# Tuning a nanobody against a blue copper protein

The starting design was a 113-residue nanobody, modelled with its CDR2 loop against several strands of the target, a blue (type 1) copper domain-containing protein from Acetobacteraceae. All structures here were computed, and the effect of each substitution was inferred from those predictions rather than measured.

Target sequence: MSLPPMRRRELFAGAALTLAVIPAARAATARIVIDDYAFQPMELRIAAGTAVTWENRDSSPHNVVSSATPRVFRSRTMGTGEGFSFTFAEPGTYRYFCSLHPHMQAVVMVT

Starting nanobody: EVQLVESGGGVVQPGGSLRLSCVASRIFFSDSAIAWYRQTPGNQRDWLATILSSGIKFYADSVKGRFTVSRDNAKNTVYLQMNSLRPEDTALYYCRDLWYKYWGQGTLVTVSS

A model of the two together, with the target as the first chain:
């Protein structure tokens, strides 16, 4: 007695499961450089869903800390050449700073 | 060839107010940010406030609620409104362009009782 073939009936009963081929939006990316005790740029404008990567090119350690309460993001302390990434899913204004150097203030504007 | 010129310093009594101006020549970047610092007799330059070209503002905790930074982009001018001044606010006040890293020459504020 041979194994019967598994016949699968498609659940696509005429009303299409319209998983239309929606072109996947390319994941937008952006970069912030930390150099000379500054975030570059200090004001970054991005679309929701953008992944932002910070890279510390300064000889001093720095971090990236959301100014919100509670914090939306917080990096570890980064030595030279180290980085941090965060994806901004929701529209809004995201102020942040380096907690080691409070004058280092910046913002990500998400629309 | 960026130049920053502070003005508006002077002598005031405790509780008084002053408005400082920082006129920037030849700063022409959309991302230009201006910060205010002060240098006290103890020789530390302390950050006070930053304003971005968009008008977004940041304040040090020591001056939050007393000082207000503003800008007029058409005039390339940034202002520091200082209220409820105290003797410990006596300092040389500088503006700084954060893109070019230039300092102004400073304007002296003396708060004397």
């Amino acid at each position: 007695m041979s194994l019967p073939p598994m016949r699968r009936r498609e659940l696509f009963a005429g009303a299409a499961l319209t998983l239309a081929v929606i072109p996947a939006a390319r994941a937008a990316t952006a970069r912030i450089v930390i150099d000379d005790y500054a975030f570059q740029p200090m004001e970054l404008r991005i679309a929701a869903g953008t992944a932002v990567t910070w890279e510390n090119r300064d000889s001093s350690p720095h971090n990236v800390v959301s100014s919100a309460t509670p914090r939306v993001f917080r990096s570890r302390t980064m030595g030279t050449g180290e980085g941090f990434s965060f994806t901004f899913a929701e529209p809004g204004t995201y102020r942040y700073f380096c907690s080691l150097h409070p004058h280092m203030q910046a913002v990500v504007m998400v629309t | 060839e960026v130049q920053l010129v502070e003005s508006g310093g002077g002598v005031v009594q405790p509780g008084g107010s002053l408005r400082l101006s920082c006129v920037a020549s030849r700063i022409f970047f959309s991302d230009s940010a201006i910060a205010w610092y002060r240098q006290t007799p103890g020789n530390q330059r302390d950050w006070l406030a930053t304003i971005l070209s968009s008008g977004i503002k940041f304040y040090a905790d020591s001056v939050k609620g007393r000082f207000t930074v503003s800008r007029d982009n058409a005039k390339n001018t940034v202002y520091l409104q200082m209220n409820s001044l105290r003797p410990e606010d006596t300092a040389l006040y500088y503006c700084r362009d954060l893109w070019y890293k230039y300092w102004g020459q400073g304007t002296l504020v003396t708060v004397s009782s």

Numbering runs sequentially along each chain, not by an antibody scheme. In CDR2, L52 rested on the target's M42 and E43, I56 on its M109, and F58 on its Q105 and A106. The binder's S54 hydrogen-bonded to target E43, and K57 made a backbone hydrogen bond to target R95. Outside that loop, L98 of CDR3 leaned on target M42, while framework W47 covered the target's P102, H103 and Q105.

Each variant was built on the best design so far, called the baseline, and compared with it.

## CDR2 and its flanking loops

Variant A33L + K101R behaved as a severely compromised binder in the prediction. In the baseline, A33 of CDR1 only grazed the target's M42, and K101 of CDR3 brushed its D36 and A38. The variant could not be placed on the target with confidence. Leucine may have crowded M42, or arginine may have fitted poorly near D36, but the pair did not separate these possibilities.

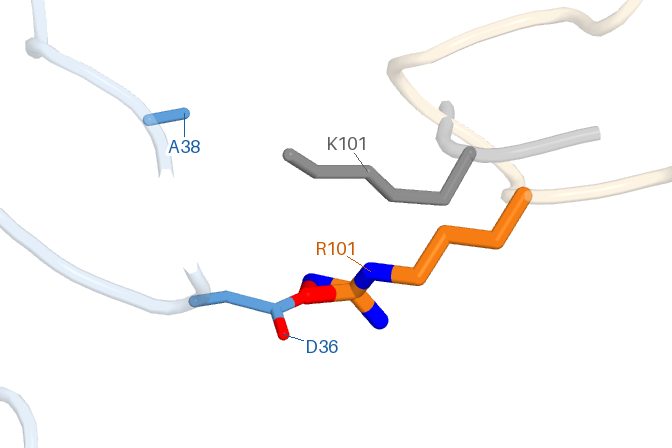
K101R beside target D36 and A38, with the old side chain in gray, the new one in orange and target residues in blue. In every panel, a dashed line is a polar contact in that particular model; some don't hold up in repeat predictions, and the text doesn't count them.

L52K + I56M was expected to weaken binding sharply. These CDR2 positions had supplied nonpolar contact, L52 to the target's M42 and E43 and I56 to its M109, and no reliable complex emerged once they changed. A lysine near a glutamate can look attractive, but this one would also bring a charge against methionine. I56M, meanwhile, traded a branched side chain for a floppier one.

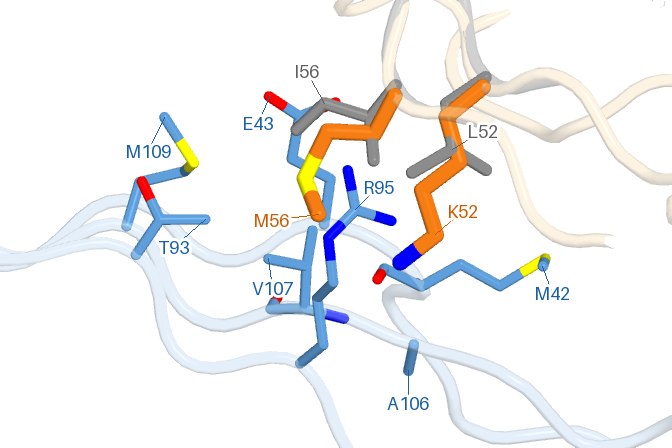
L52K + I56M laid onto the earlier design's pose, near target M42, E43 and M109.

Against the target, the L52M + F58M form was predicted to perform worse than the baseline. M52 kept the leucine's contacts and reached target A106, while M58 kept the phenylalanine's contacts with target Q105 and A106 and added R95. The binder's S53 even gained hydrogen bonds to target E43. These additions do not explain the decline, though two flexible methionines may fill the space less firmly than a leucine and an aromatic ring.

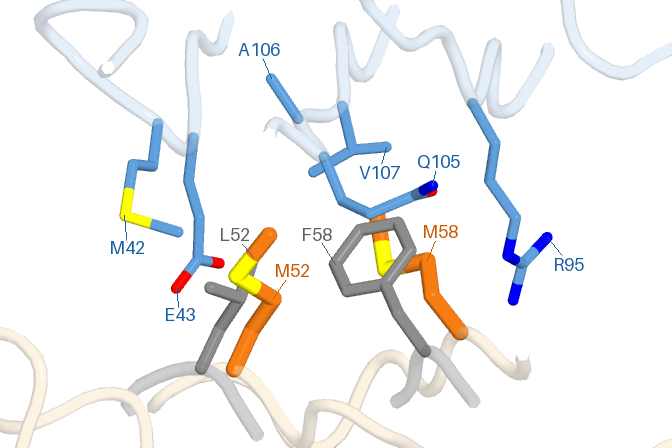
L52M + F58M with target M42, E43, R95, Q105 and A106.

With K101N, the binder was predicted to bind much worse. The lysine had made only glancing contact with the target's D36 and A38, yet this single change left no dependable binding pose. Asparagine is shorter and neutral, so a reasonable inference is that a long, positive side chain near the acidic D36 mattered more than the light contact suggested.

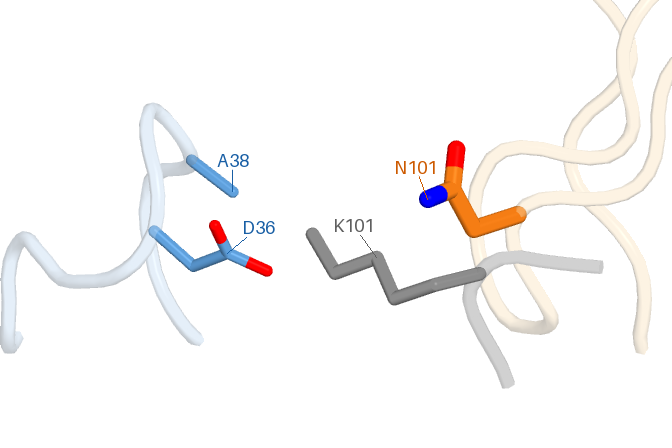
K101N beside target D36 and A38.

Following F58N + L98F, the binder was expected to hold the target far less tightly. F58 had lain across the target's Q105 and A106, and L98 against its M42. One substitution replaced a broad nonpolar face with a small amide, and the other put a rigid ring where leucine had fitted. Either could account for the lack of a credible pose.

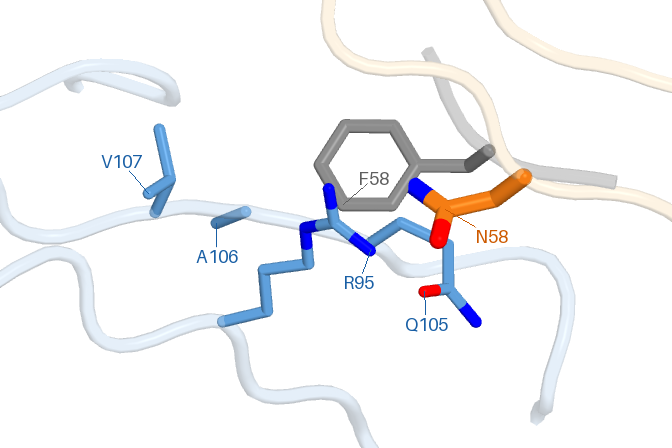
F58N near target R95, Q105, A106 and V107.

The S54N + I56Q variant's affinity was estimated to be far lower than the baseline's. S54 had offered a small hydroxyl to the target's E43, and I56 a hydrocarbon surface to its M109. Their replacements can both form hydrogen bonds, but the complex was too uncertain to show any. Asparagine may have had the wrong reach, or glutamine may have been too polar for its neighbour.

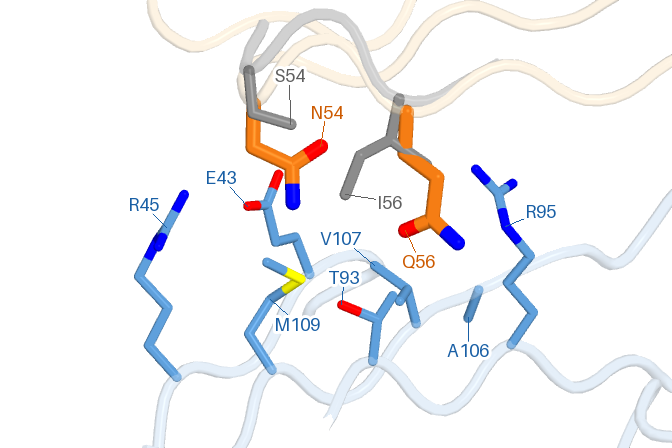
S54N + I56Q laid onto the earlier design's pose, near target E43, R45 and M109.

Variant K57T behaved as an improved binder in the prediction and became the new baseline. This CDR2 position made a backbone hydrogen bond to the target's R95 both before and after, so that contact does not explain the gain. Threonine's branched side chain favors an extended backbone and may have steadied the strand. Removing a positive charge in the neighbourhood of an arginine could also have helped.

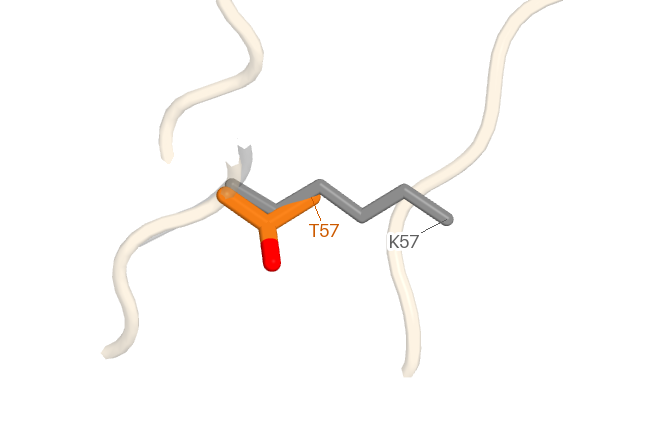
K57T, with no target residue close enough to be drawn.

F58L + K101R was expected to weaken binding drastically. In the baseline carrying K57T, F58 rested on the target's R95, Q105 and A106, and K101 formed a salt bridge with its D36. The variant had no trustworthy pose. Arginine preserves the charge, whereas leucine gives up the flat ring, which made position 58 the likelier suspect without proving it responsible.

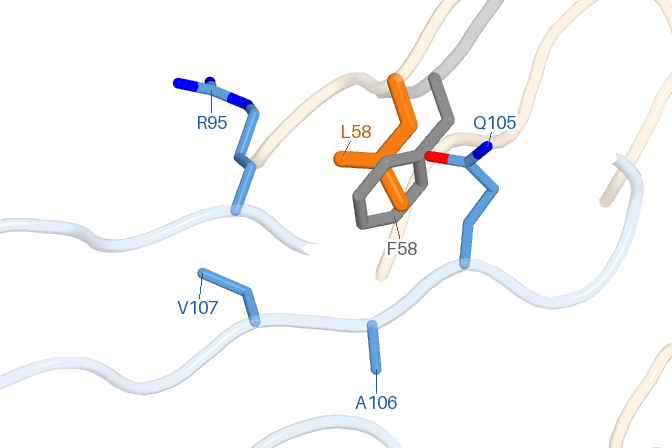
F58L near target R95, Q105, A106 and V107.

## Around the target's M42 and E43

Against the target, the S54I + L98I form was predicted to perform far worse than the baseline. Isoleucine at 54 has no hydroxyl to replace serine's hydrogen bond with target E43. At 98 it stays nonpolar but moves the branch closer to the backbone, which could spoil the fit on target M42. With no convincing complex to inspect, neither effect could be singled out.

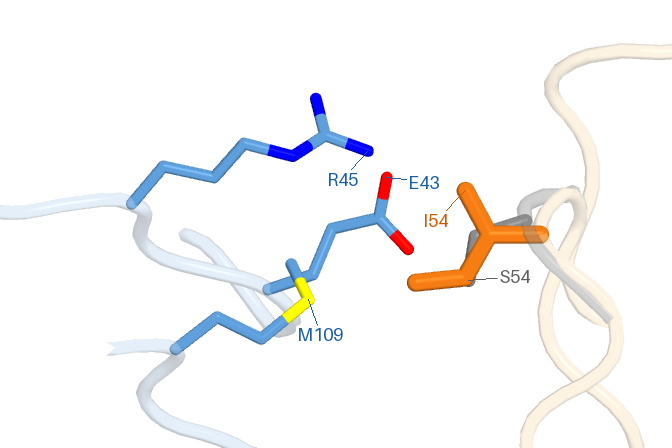
S54I near target E43, R45 and M109.

With L52Y alone, the binder was predicted to bind much worse. Leucine had been nestled against the target's M42, and the tyrosine variant found no well-defined place on the target. Aromatic rings often pair well with methionine, so the likely problem was shape: this spot seemed unable to take a longer, rigid side chain.

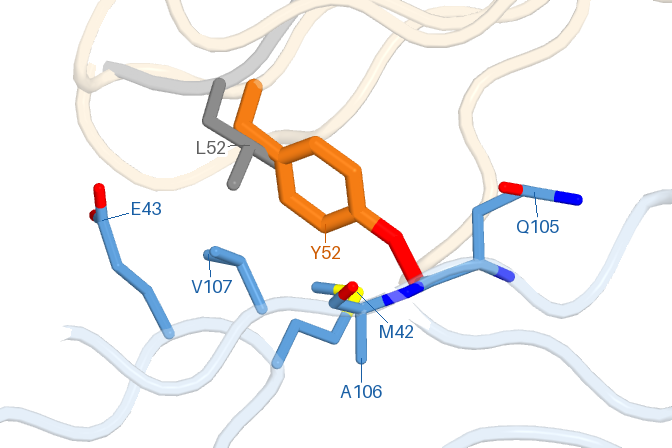
L52Y among target M42, E43, Q105, A106 and V107.

Following L52W, the binder was expected to bind far less tightly. Tryptophan offers much more nonpolar surface than the leucine that had touched target M42, but again the binding pose became unreliable. Together with tyrosine, it suggested that position 52 had little spare room, and that hydrophobicity could not make up for poor fit.

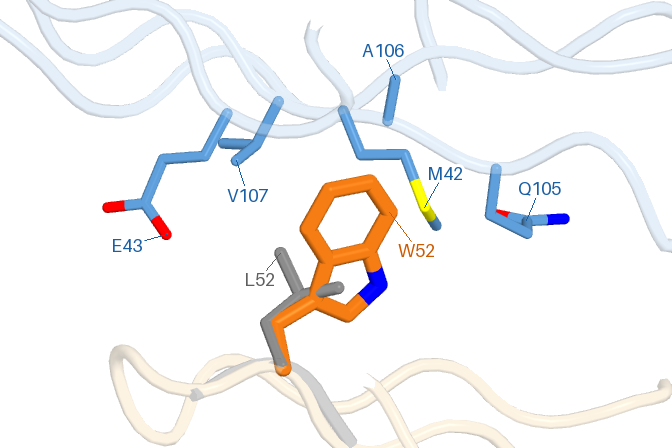
L52W laid onto the earlier design's pose, among target M42, E43, Q105, A106 and V107.

The F29V + W99Y variant's affinity was estimated to be higher than the baseline's, and both substitutions were carried forward alongside K57T. Position 29, in CDR1, had no consistent target contact in either form. In CDR3, W99 had none either, while Y99 just reached the target's M42.

More changed nearby. The binder's A33 settled on target M42, L52 regained contact with target E43, and S53 made a backbone hydrogen bond to that same glutamate. Smaller side chains may have let the loops seat more closely, although neither substitution can take the credit alone.

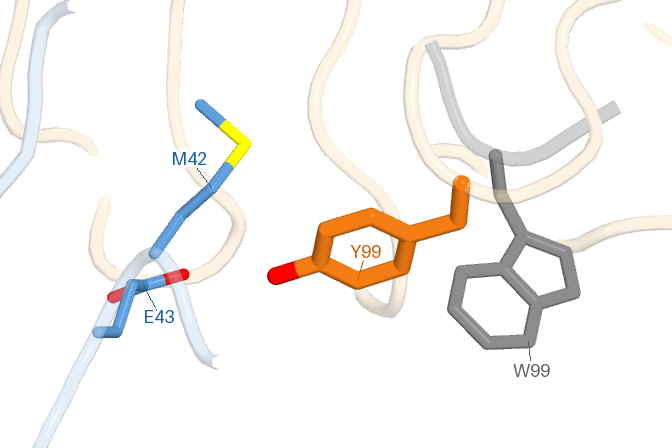
W99Y beside target M42 and E43.

## The rim of the interface and the CDR2 contacts

Variant D31Y + K101R behaved as a binder about equivalent to the baseline in the prediction, and was not kept. Position 31, in CDR1, made no lasting target contact as either residue. By now K101 had both a salt bridge to the target's D36 and a hydrogen bond to its backbone. Arginine preserved both and also packed against D36.

This supported a need for a long, positive side chain rather than lysine specifically. It also cast suspicion on A33L and F58L in the earlier K101R pairs, though those were built on different baselines.

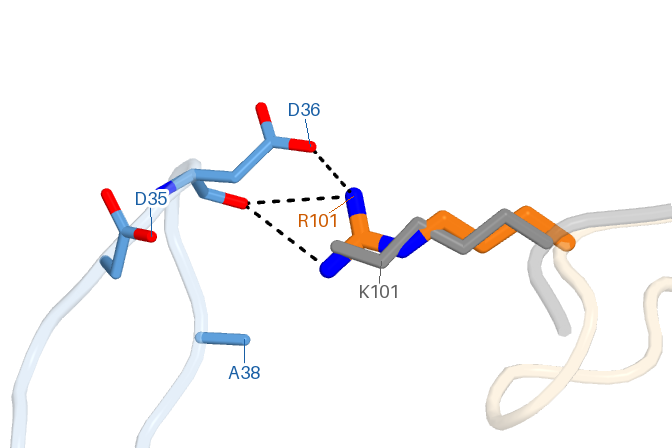
K101R beside target D35, D36 and A38.

S54T + Y99L was expected to weaken binding. T54 kept a hydrogen bond to the target's E43 and packed against it, but lost the backbone hydrogen bond that S54 also made in this baseline. L99 gave up tyrosine's light touch on target M42, and the binder's K101 lost its bond to the backbone of target D36. The extra methyl at 54, the missing ring at 99, or both may have nudged the loops out of position.

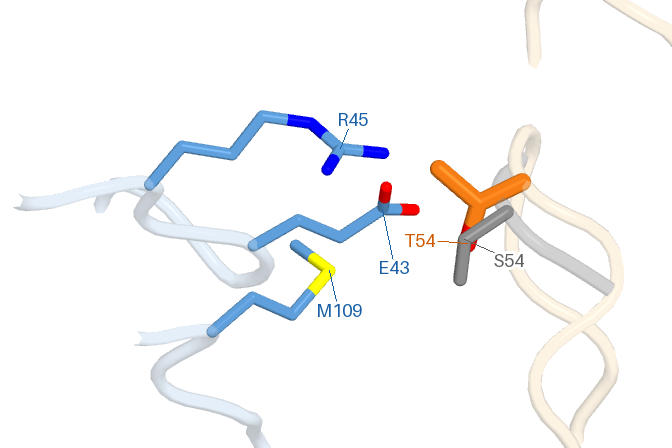
S54T near target E43, R45 and M109.

Against the target, the L52K + S54E form was predicted to perform far worse than the baseline. L52 had packed against the target's M42 and E43, with S54 hydrogen-bonding to the latter, and the charged pair gave no believable complex. Glutamate at 54 would face another negative charge, while lysine at 52 would again put a charge beside methionine. Both are plausible liabilities.

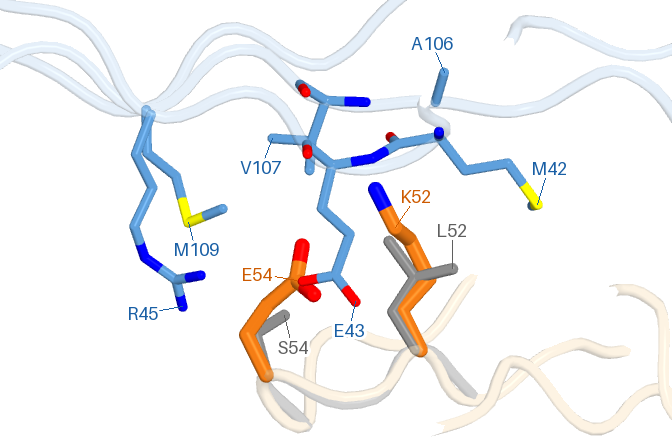
L52K + S54E laid onto the earlier design's pose, near target M42, E43 and R45.

With L52H + I56E, the binder was predicted to bind much worse. L52 had covered the target's M42 and E43, and I56 now sat on its V107. The variant could not be positioned with any certainty. Both substitutions made nonpolar contacts polar, and pressing a carboxylate against valine would probably be costly, since it sheds water without gaining a partner.

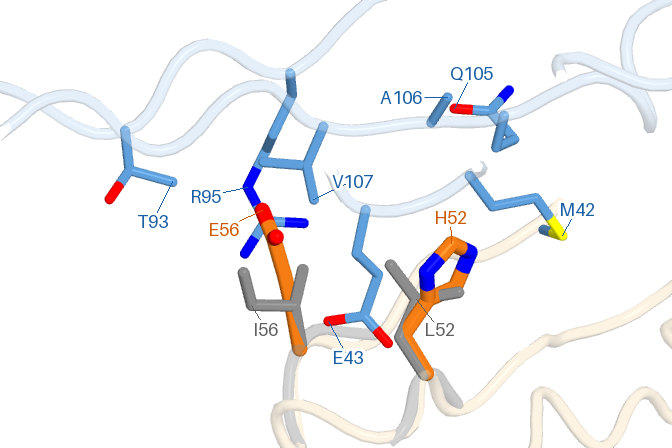
L52H + I56E laid onto the earlier design's pose, near target M42, E43, R95 and V107.

Following F28D, the binder was expected to bind about as tightly as the baseline, which stayed unchanged. Neither phenylalanine nor aspartate at this CDR1 position made persistent contact with the target. That probably explains why so large a chemical change mattered so little.

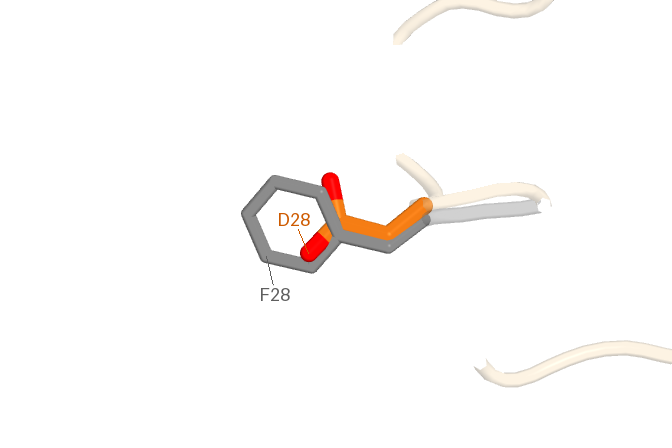
F28D, with no target residue close enough to be drawn.

The L52H variant's affinity was estimated to be far lower than the baseline's. Histidine still touched the target's M42 and E43 and also reached A106. However, the binder's A33 lost its contact with target M42, and S53 lost its backbone hydrogen bond to target E43. The polar ring apparently disturbed its neighbours' fit, and it was enough for a large predicted loss without I56E.

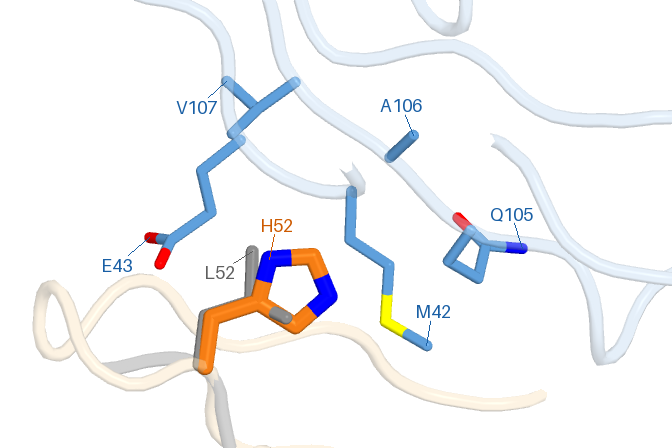
L52H among target M42, E43, Q105, A106 and V107.

## What this target wants from a binder

The best design carried F29V + W99Y + K57T. It was predicted to bind far better than the starting nanobody, with a confidently modelled interface.

Best design: EVQLVESGGGVVQPGGSLRLSCVASRIFVSDSAIAWYRQTPGNQRDWLATILSSGITFYADSVKGRFTVSRDNAKNTVYLQMNSLRPEDTALYYCRDLYYKYWGQGTLVTVSS

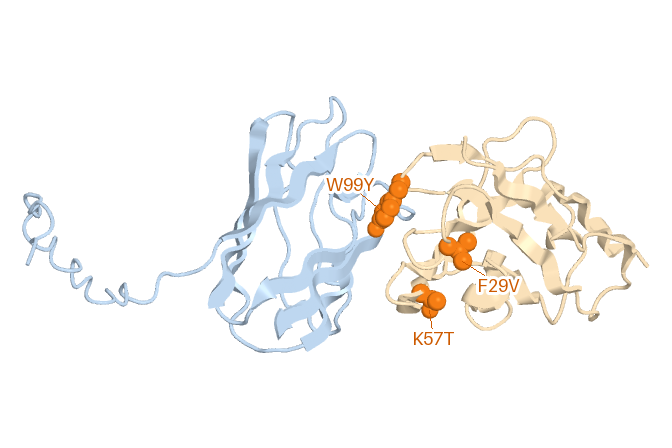
The whole final complex, with the target in pale blue, the binder in pale orange and side chains that differ from the start as orange spheres.

The predictions favor compact, nonpolar side chains around the target's M42, supplied by the binder's A33, L52 and L98. Leucine 52 had the clearest support, since tyrosine, tryptophan and histidine each caused a large predicted loss on their own. The target's E43 appears to want small hydrogen-bonding partners, here S53 and S54, and its D36 a long, positive side chain at binder position 101.

Along the rest of CDR2, the predictions favor nonpolar I56 on target V107, threonine over lysine at 57, and aromatic F58 across target R95, Q105 and A106. The preferences at 33, 54, 56, 58 and 98 are less certain because those positions changed only in pairs. Framework W47 still covered the target's P102, H103 and Q105, but was never varied.

The changes to avoid, by these predictions, are rings or charges at 52, larger side chains at 54, polar ones at 56, and loss of the ring at 58 or the charge at 101. The gains came instead from smaller side chains at the margins, with the central contact residues left in place.